# Fitting a minibinder to a cyclic nucleotide-binding domain

A phenylalanine on a helix near the target's C-terminus offers a broad, nonpolar ring for a binder to lean on. The target is a cyclic nucleotide-binding domain-containing protein from Alphaproteobacteria, and the binder is a helical chain of 94 residues. Every structure and outcome here is computed, and none comes from a binding measurement.

Target sequence: MTLDDEIENLKRIPLFSAFEPAALQLLAFSLETRLLRANEVLFRCGEESDGGFVLILGSVGLLTNGEKNVSHVVRPWALIGEMALVAPSRRPVTARAVEPSTVLKITRSFFHQLLEQHPGTAAQVHEFFRKRLMNFARHAASGLAGA

Starting binder: MKKKILEKLEKKHEKFLKKLKKEKDPKKRAKLFGKKVFEINKLLKKNKKDFEIAYKLKAQAFKLFDELLDFLRENPSEESNKLYKEFIKRFFFF

Predicted complex (target, then binder):
């Protein structure tokens, strides 16, 4: 896969779709590849996070608290662990490869540096997460109304 | 300077975190979280051009969300489990 192909596919992910070209190129160049065997655990529920992952090949199953079977299958190109990019957090689910898979790791420290150096991209990312937080807040402030 | 603003934000965050941790009812705790995030959103709009302040505010909001999720996971009940699944669904499962 060429760098240009990787950049075009990264744009399909909503968070990265508003990145300026320079920021997206640096992101694509800097990502570390991790290969996962079938059934290999990417991370476990309750583990402390240090970043997120982009799934580029295969598939990853998400298991919610206490479940043994996959409840949701993530397909390429997708970002796993968006919150972990901007704040320390515990993993809310277990992520396990359903089949041989390839992910690209984005550390929180790298993501912070990337945004610090690209103010236009940072503004877009802040707006993206602001909208997400407001959605959570409306649901949470209503209590169980959205249950 | 911004140093004073950042210190004030940190003090308010610590004070609110203590208040949040004292609330043991899952619905009331989620409501406190949501109301605080509305306040943080107002500050984000006012400070959207200041990278350090905006990043700090965003990180504080996500930290509160993380604390809420931890509480729900560590204090299982029908209500806690329902809330946990709904919050995960809205963040991970669409």
């Amino acid at each position: 896969m060429t760098l240009d192909d990787e950049i075009e596919n990264l744009k399909r992910i909503p968070l990265f779709s508003a990145f300026e070209p320079a920021a997206l190129q640096l992101l694509a160049f800097s990502l570390e590849t991790r290969l996962l065997r079938a059934n290999e655990v990417l991370f476990r529920c309750g583990e402390e996070s240090d970043g997120g992952f982009v799934l580029i090949l295969g598939s990853v199953g998400l298991l919610t608290n206490g479940e043994k079977n996959v409840s949701h299958v993530v397909r390429p190109w997708a970002l796993i662990g968006e919150m972990a990019l901007v704040a320390p957090s515990r993993r809310p689910v277990t992520a396990r490869a359903v089949e041989p898979s390839t992910v690209l790791k984005i550390t929180r420290s790298f993501f912070h540096q990337l945004l610090e150096q690209h103010p236009g991209t940072a503004a877009q990312v802040h707006e993206f997460f602001r909208k997400r937080l407001m959605n959570f807040a409306r649901h949470a402030a209503s209590g169980l109304a959205g249950a | 300077m911004k140093k004073k603003i950042l210190e004030k934000l940190e003090k308010k965050h610590e004070k609110f975190l203590k208040k949040l941790k004292k609330e043991k009812d899952p619905k009331k705790r989620a409501k406190l979280f949501g109301k605080k995030v509305f306040e943080i959103n107002k500050l984000l709009k006012k400070n959207k051009k200041d990278f350090e302040i905006a990043y700090k505010l965003k990180a504080q909001a996500f930290k509160l969300f993380d604390e809420l999720l931890d509480f729900l996971r560590e204090n299982p009940s029908e209500e806690s489990n329902k809330l946990y699944k709904e919050f995960i669904k809205r963040f991970f499962f669409f």

That phenylalanine is target F136. Replacements always refer to the binder. Each candidate is built on the best design so far and compared with it, and its replacements are kept only if it does better.

## The target's loops and long helix

What is the predicted binding outcome of R73H with Y84M?

Result: Greatly impaired binding. On the binder's third helix, H73 touches target N65, where the arginine sat near the like charge of target R90. On the fourth, M84 makes no lasting contact, whereas the tyrosine rested on target P92 and hydrogen-bonded to its backbone. Losing that anchor may outweigh any relief from repulsion.

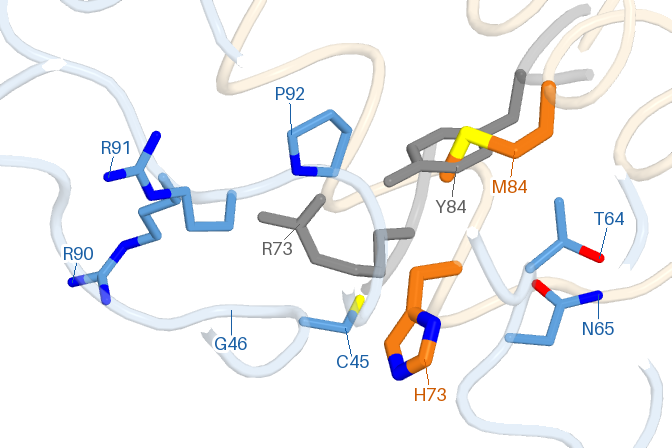
R73H and Y84M near target N65, R90 and P92, with old side chains gray, new ones orange and target residues blue. Throughout, dashed lines are the polar contacts of just the one model drawn; the text counts only contacts that most of the models share.

Is V37I with F87L and R90E a predicted improvement?

Result: No, it's on par. On the second helix, I37 keeps target A137 but loses L133. On the fourth, L87 trades target H139 and A140 for F136, while E90 leaves F136 and H139 and gains a backbone hydrogen bond with target R132. Gains and losses may cancel.

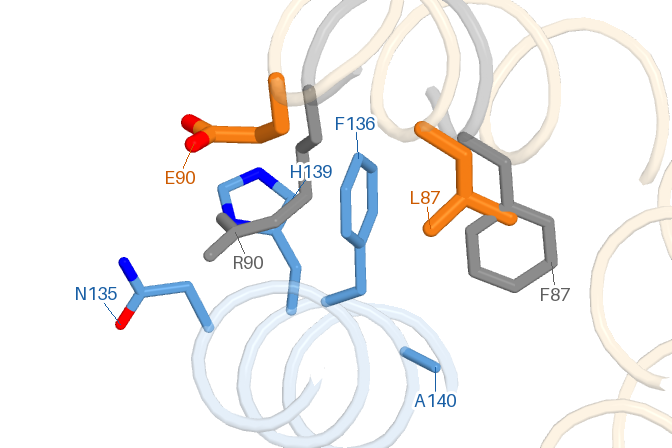
R90E and F87L beside target N135, F136, H139 and A140.

Are F51Y and I88L expected to enhance or reduce affinity?

Result: Expected to reduce it. Binder F51, on the third helix, nestles among target H112, L115, E116, A122 and H126; tyrosine loses both histidines. Fourth-helix L88 adds target T64 and V93 to its P92 contact, so a poorly accommodated hydroxyl at 51 is the likelier problem.

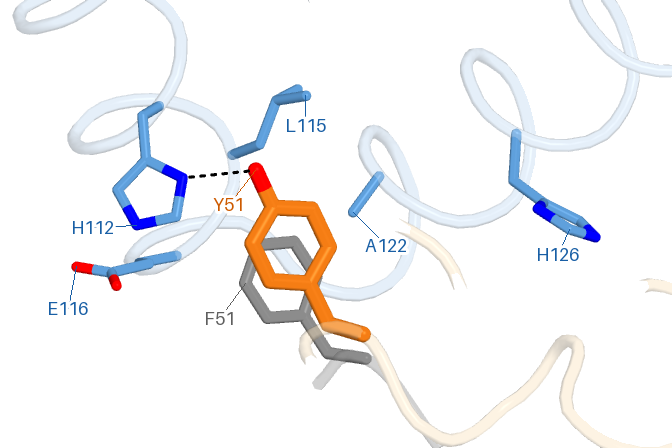
F51Y among target H112, L115, E116, A122 and H126.

Would V37L, F38M and Y55Q make a stronger or a weaker candidate?

Result: Stronger, the prediction suggests, and all three are kept. L37 adds target F136 to L133 and A137, while neighboring M38 retains only A137, giving up M134, R138 and A141. On the third helix, Q55 swaps the tyrosine's contact with target H112 for a hydrogen bond to the backbone of target V86. Leucine's longer reach and glutamine's amide could each help.

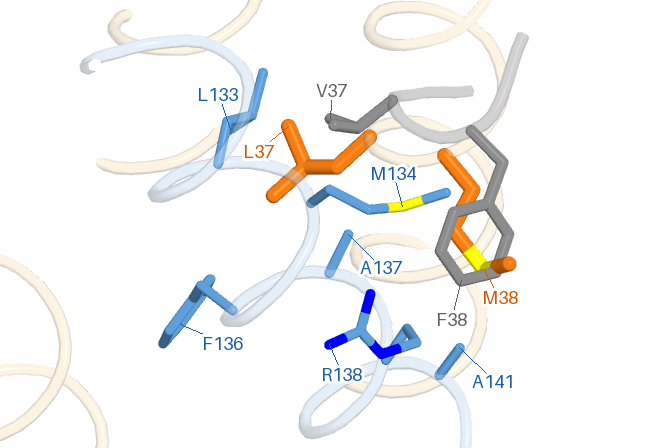
V37L and F38M along target L133, M134, F136, A137 and R138.

## Two target arginines and the binder's tail

Is L44E with D66E predicted to be affinity-enhancing, affinity-reducing or neutral?

Result: Affinity-reducing. Second-helix L44 touches target H126, F129 and R130 and has a backbone hydrogen bond with H126; glutamate keeps only R130. Third-helix E66 still bonds to the backbone of target R90 but loses the aspartate's salt bridge. The same charge on a longer side chain need not make the same ion pair.

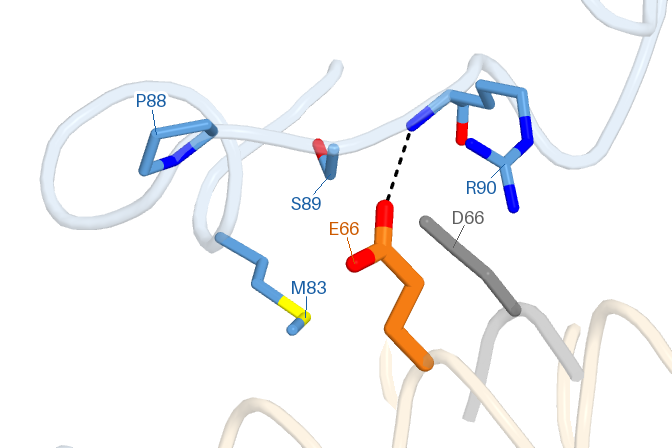
D66E beside target P88, S89 and R90.

What is the computed verdict on K35Q, L44Y and F94L?

Result: Strongly detrimental. Second-helix position 35 only grazes target A141 with either residue. Y44, like the glutamate before it, keeps only target R130. At the binder's tip, L94 gives up the phenylalanine's contact with target H72 and just brushes L62. The poorer fit at 44 or 94 probably matters most.

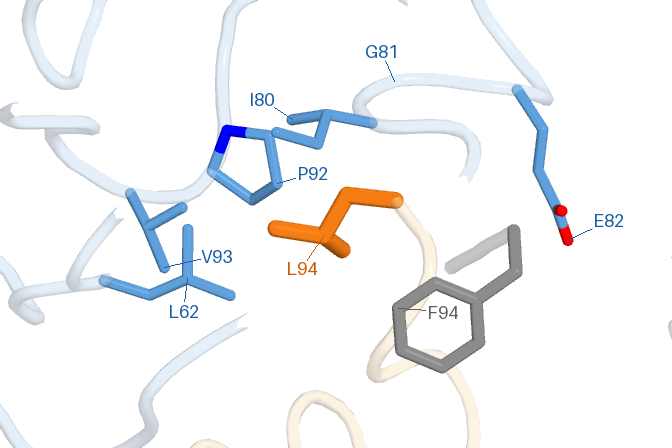
F94L near target L62, E82 and P92, with the old binder overlaid on the new pose.

How is binding predicted to respond to F87N with F94R?

Result: It is severely impaired. Binder F87 now spans target F136, A140 and L144, but asparagine touches only F136. R94 leaves target H72 for P14 and approaches the like charge of R132. A small polar residue on a greasy patch and two neighboring positive charges are both plausible costs.

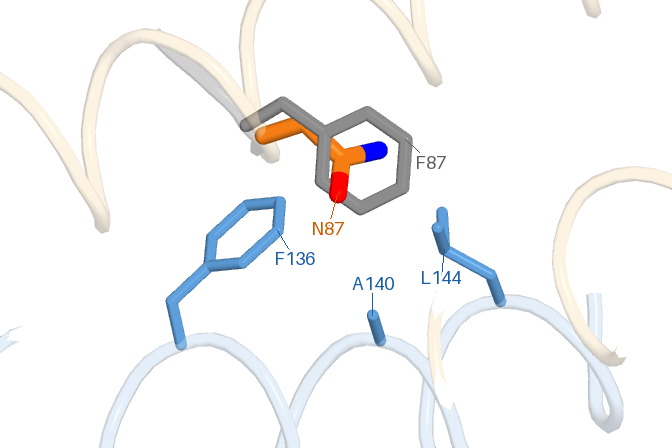
F87N facing target F136, A140 and L144.

## The center of the helical face

Is K58F with F92L a predicted improvement over the best design so far?

Result: Yes, a large one, and both are carried forward. On the third helix, K58 touches target V86 and F129; phenylalanine keeps these and adds H126 and R130. In the tail, L92 adds target M83 to the P92 contact. A ring probably suits the nonpolar surface at 58 better than a charged amine, especially beside an arginine, though the two replacements are not tested separately.

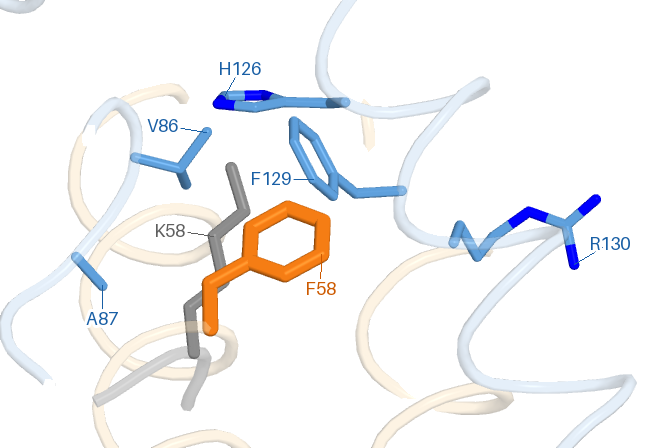
K58F among target V86, H126, F129 and R130.

Should we expect A54V, E86V and R90E to enhance or reduce affinity?

Result: They are expected to enhance it, and all three stay. Third-helix V54 touches target H126, as alanine did. On the fourth helix, binder V86 reaches target F136 and H139, where glutamate had no stable partner. E90 exchanges target H139 for N135 and a backbone hydrogen bond with R132. R90E also appeared in a neutral candidate, so the benefit may depend on the new valines.

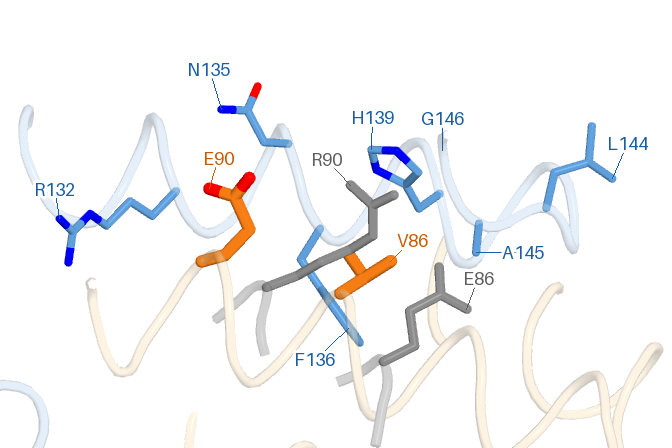
R90E and E86V near target R132, N135, F136 and H139.

Would M38L with A59T be a stronger or a weaker candidate?

Result: Neither; it is modelled as equivalent. Binder M38 by now lies against target M134, A137 and R138, and leucine keeps only A137. Third-helix position 59 skims target A87 and P88 as either alanine or threonine. The extra contacts at 38 seem dispensable.

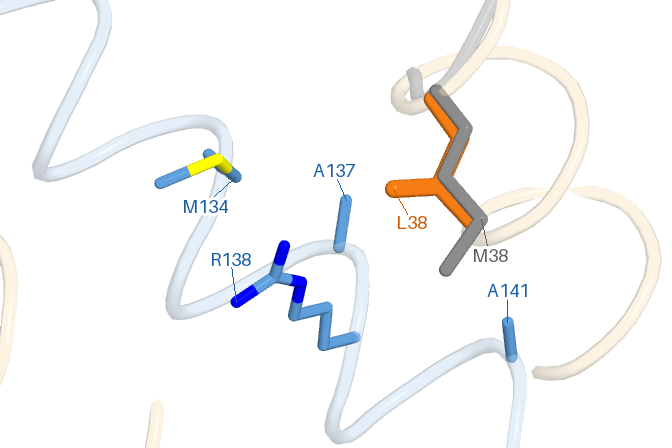
M38L beside target M134, A137 and R138.

## The tail and the ends of the interface

How would you classify the predicted effect of F93V with F94Y on affinity?

Result: Neutral. Binder F93 touches target P14 and R132, while valine touches H72. Y94 leaves target L62 and H72 for E82, F128 and R132, hydrogen-bonding to E82. The tail appears to find an alternative arrangement of similar worth.

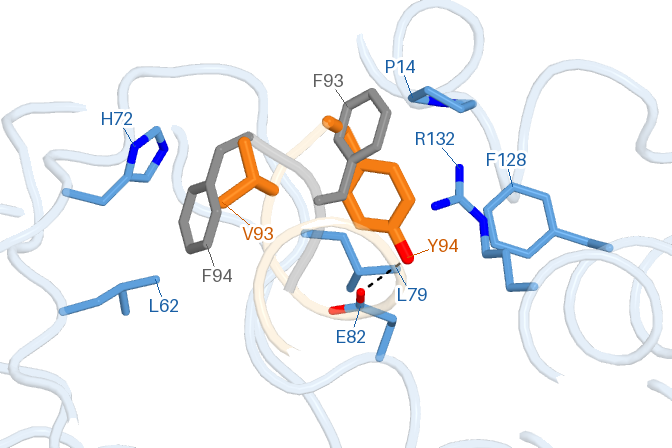
F94Y and F93V among target P14, L62, H72, E82, F128 and R132.

What is the predicted verdict on K27E, F65I and L83Y?

Result: Neutral. Second-helix position 27 has no lasting contact with either charge. Third-helix I65 keeps target F136 but loses M83. On the fourth helix, Y83 leaves target F136 and A140 for G143 and L144, bonding to the G143 backbone. These new contacts may offset the lost ones.

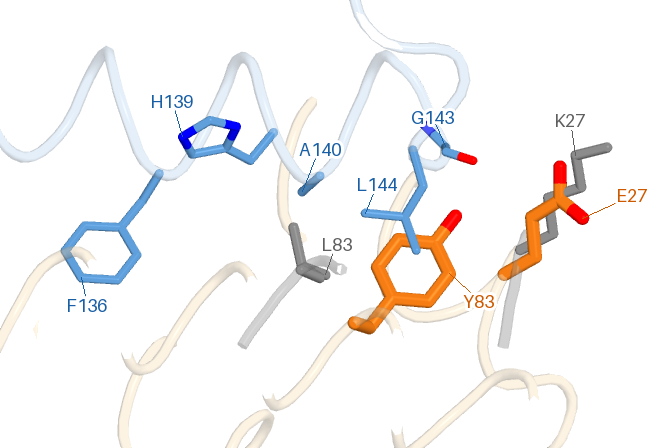
L83Y and K27E near target F136, A140, G143 and L144.

What binding outcome is predicted for L83Y, F91K and F93G?

Result: Impaired binding. Y83 again leaves target F136 and A140, this time touching only L144. F91, ending the fourth helix, sits among target M83, R132, L133 and F136; lysine holds none of them. G93 trades target P14 and R132 for a backbone hydrogen bond with G81. Since L83Y and a smaller residue at 93 both occur in neutral candidates, losing the ring at 91 is the leading suspect.

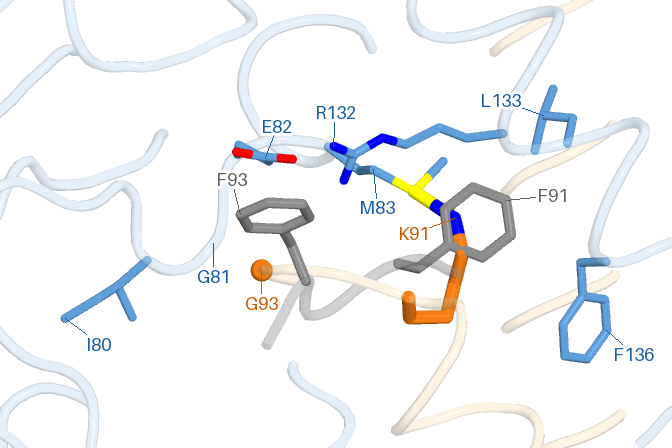
F91K and F93G near target G81, M83, R132, L133 and F136.

Do K31R, F51M and Q55I improve on the best design so far?

Result: No, they are a predicted step backward. Second-helix position 31 stays marginal, brushing target L144 instead of A140. M51 keeps most of the phenylalanine's partners but loses target A122. I55 still touches target H112 but cannot make the hydrogen bond that Q55 now forms with H126. Either the lost ring or the lost amide could be responsible.

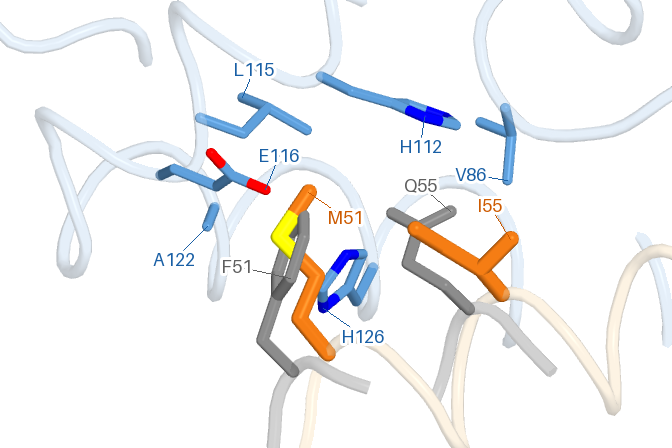
F51M and Q55I among target H112, L115, E116, A122 and H126.

Are F87W and F94W expected to enhance or reduce affinity?

Result: Expected to do neither. W87 touches target M83, P92 and F136, just as F87 does at this stage. W94 loses target L62 and H72 without finding another steady partner. That tolerance suggests lost contact at 94 does not alone explain the earlier setbacks involving it.

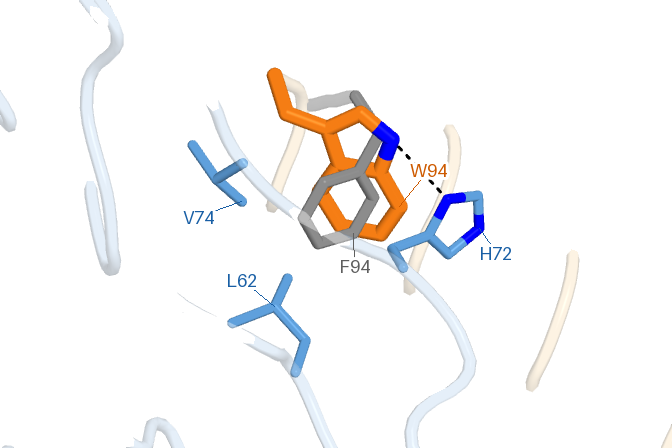
F94W near target L62, H72 and V74, with the old binder overlaid on the new pose.

## The whole interface

The best design overall carries V37L, F38M, A54V, Y55Q, K58F, E86V, R90E and F92L. It is predicted to bind far better than the starting binder, with a confidently modelled interface.

Final binder: MKKKILEKLEKKHEKFLKKLKKEKDPKKRAKLFGKKLMEINKLLKKNKKDFEIVQKLFAQAFKLFDELLDFLRENPSEESNKLYKVFIKEFLFF

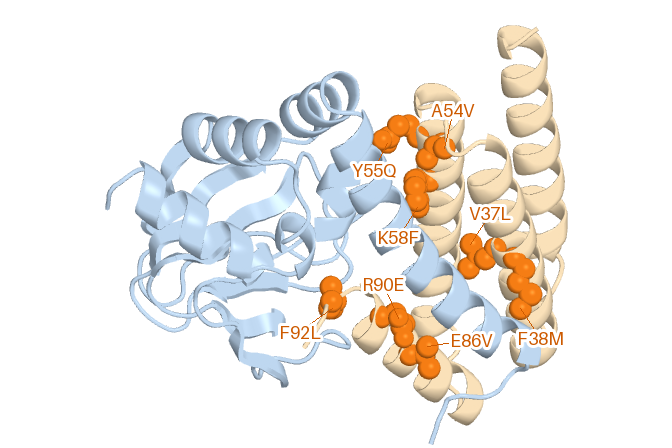
The final complex, with the target pale blue, the binder pale orange and side chains that differ from the start as orange spheres.

The predictions favor nonpolar coverage of target M83, V86, F129, L133 and F136, although every replacement is tested in company, so individual roles remain inferences. On the binder, that means phenylalanine at 58 and 91, leucine at 37, valine at 86 and a sizeable hydrophobic residue at 87. Around target H126, they favor phenylalanine at 51, leucine at 44, valine at 54 and a hydrogen-bonding glutamine at 55.

Along the target's loops, the favored binder residues are aspartate at 66, pairing with target R90, tyrosine at 84, bonding to the backbone, and leucine at 92. Glutamate at binder 90 suits the neighborhood of target R132, while positions 27, 38 and 59 appear forgiving. The predictions argue against small polar or charged residues at 87 and 91, a positive charge at 94 near target R132, and substitutes at 44, 51, 66 or 84 that give up the original fit.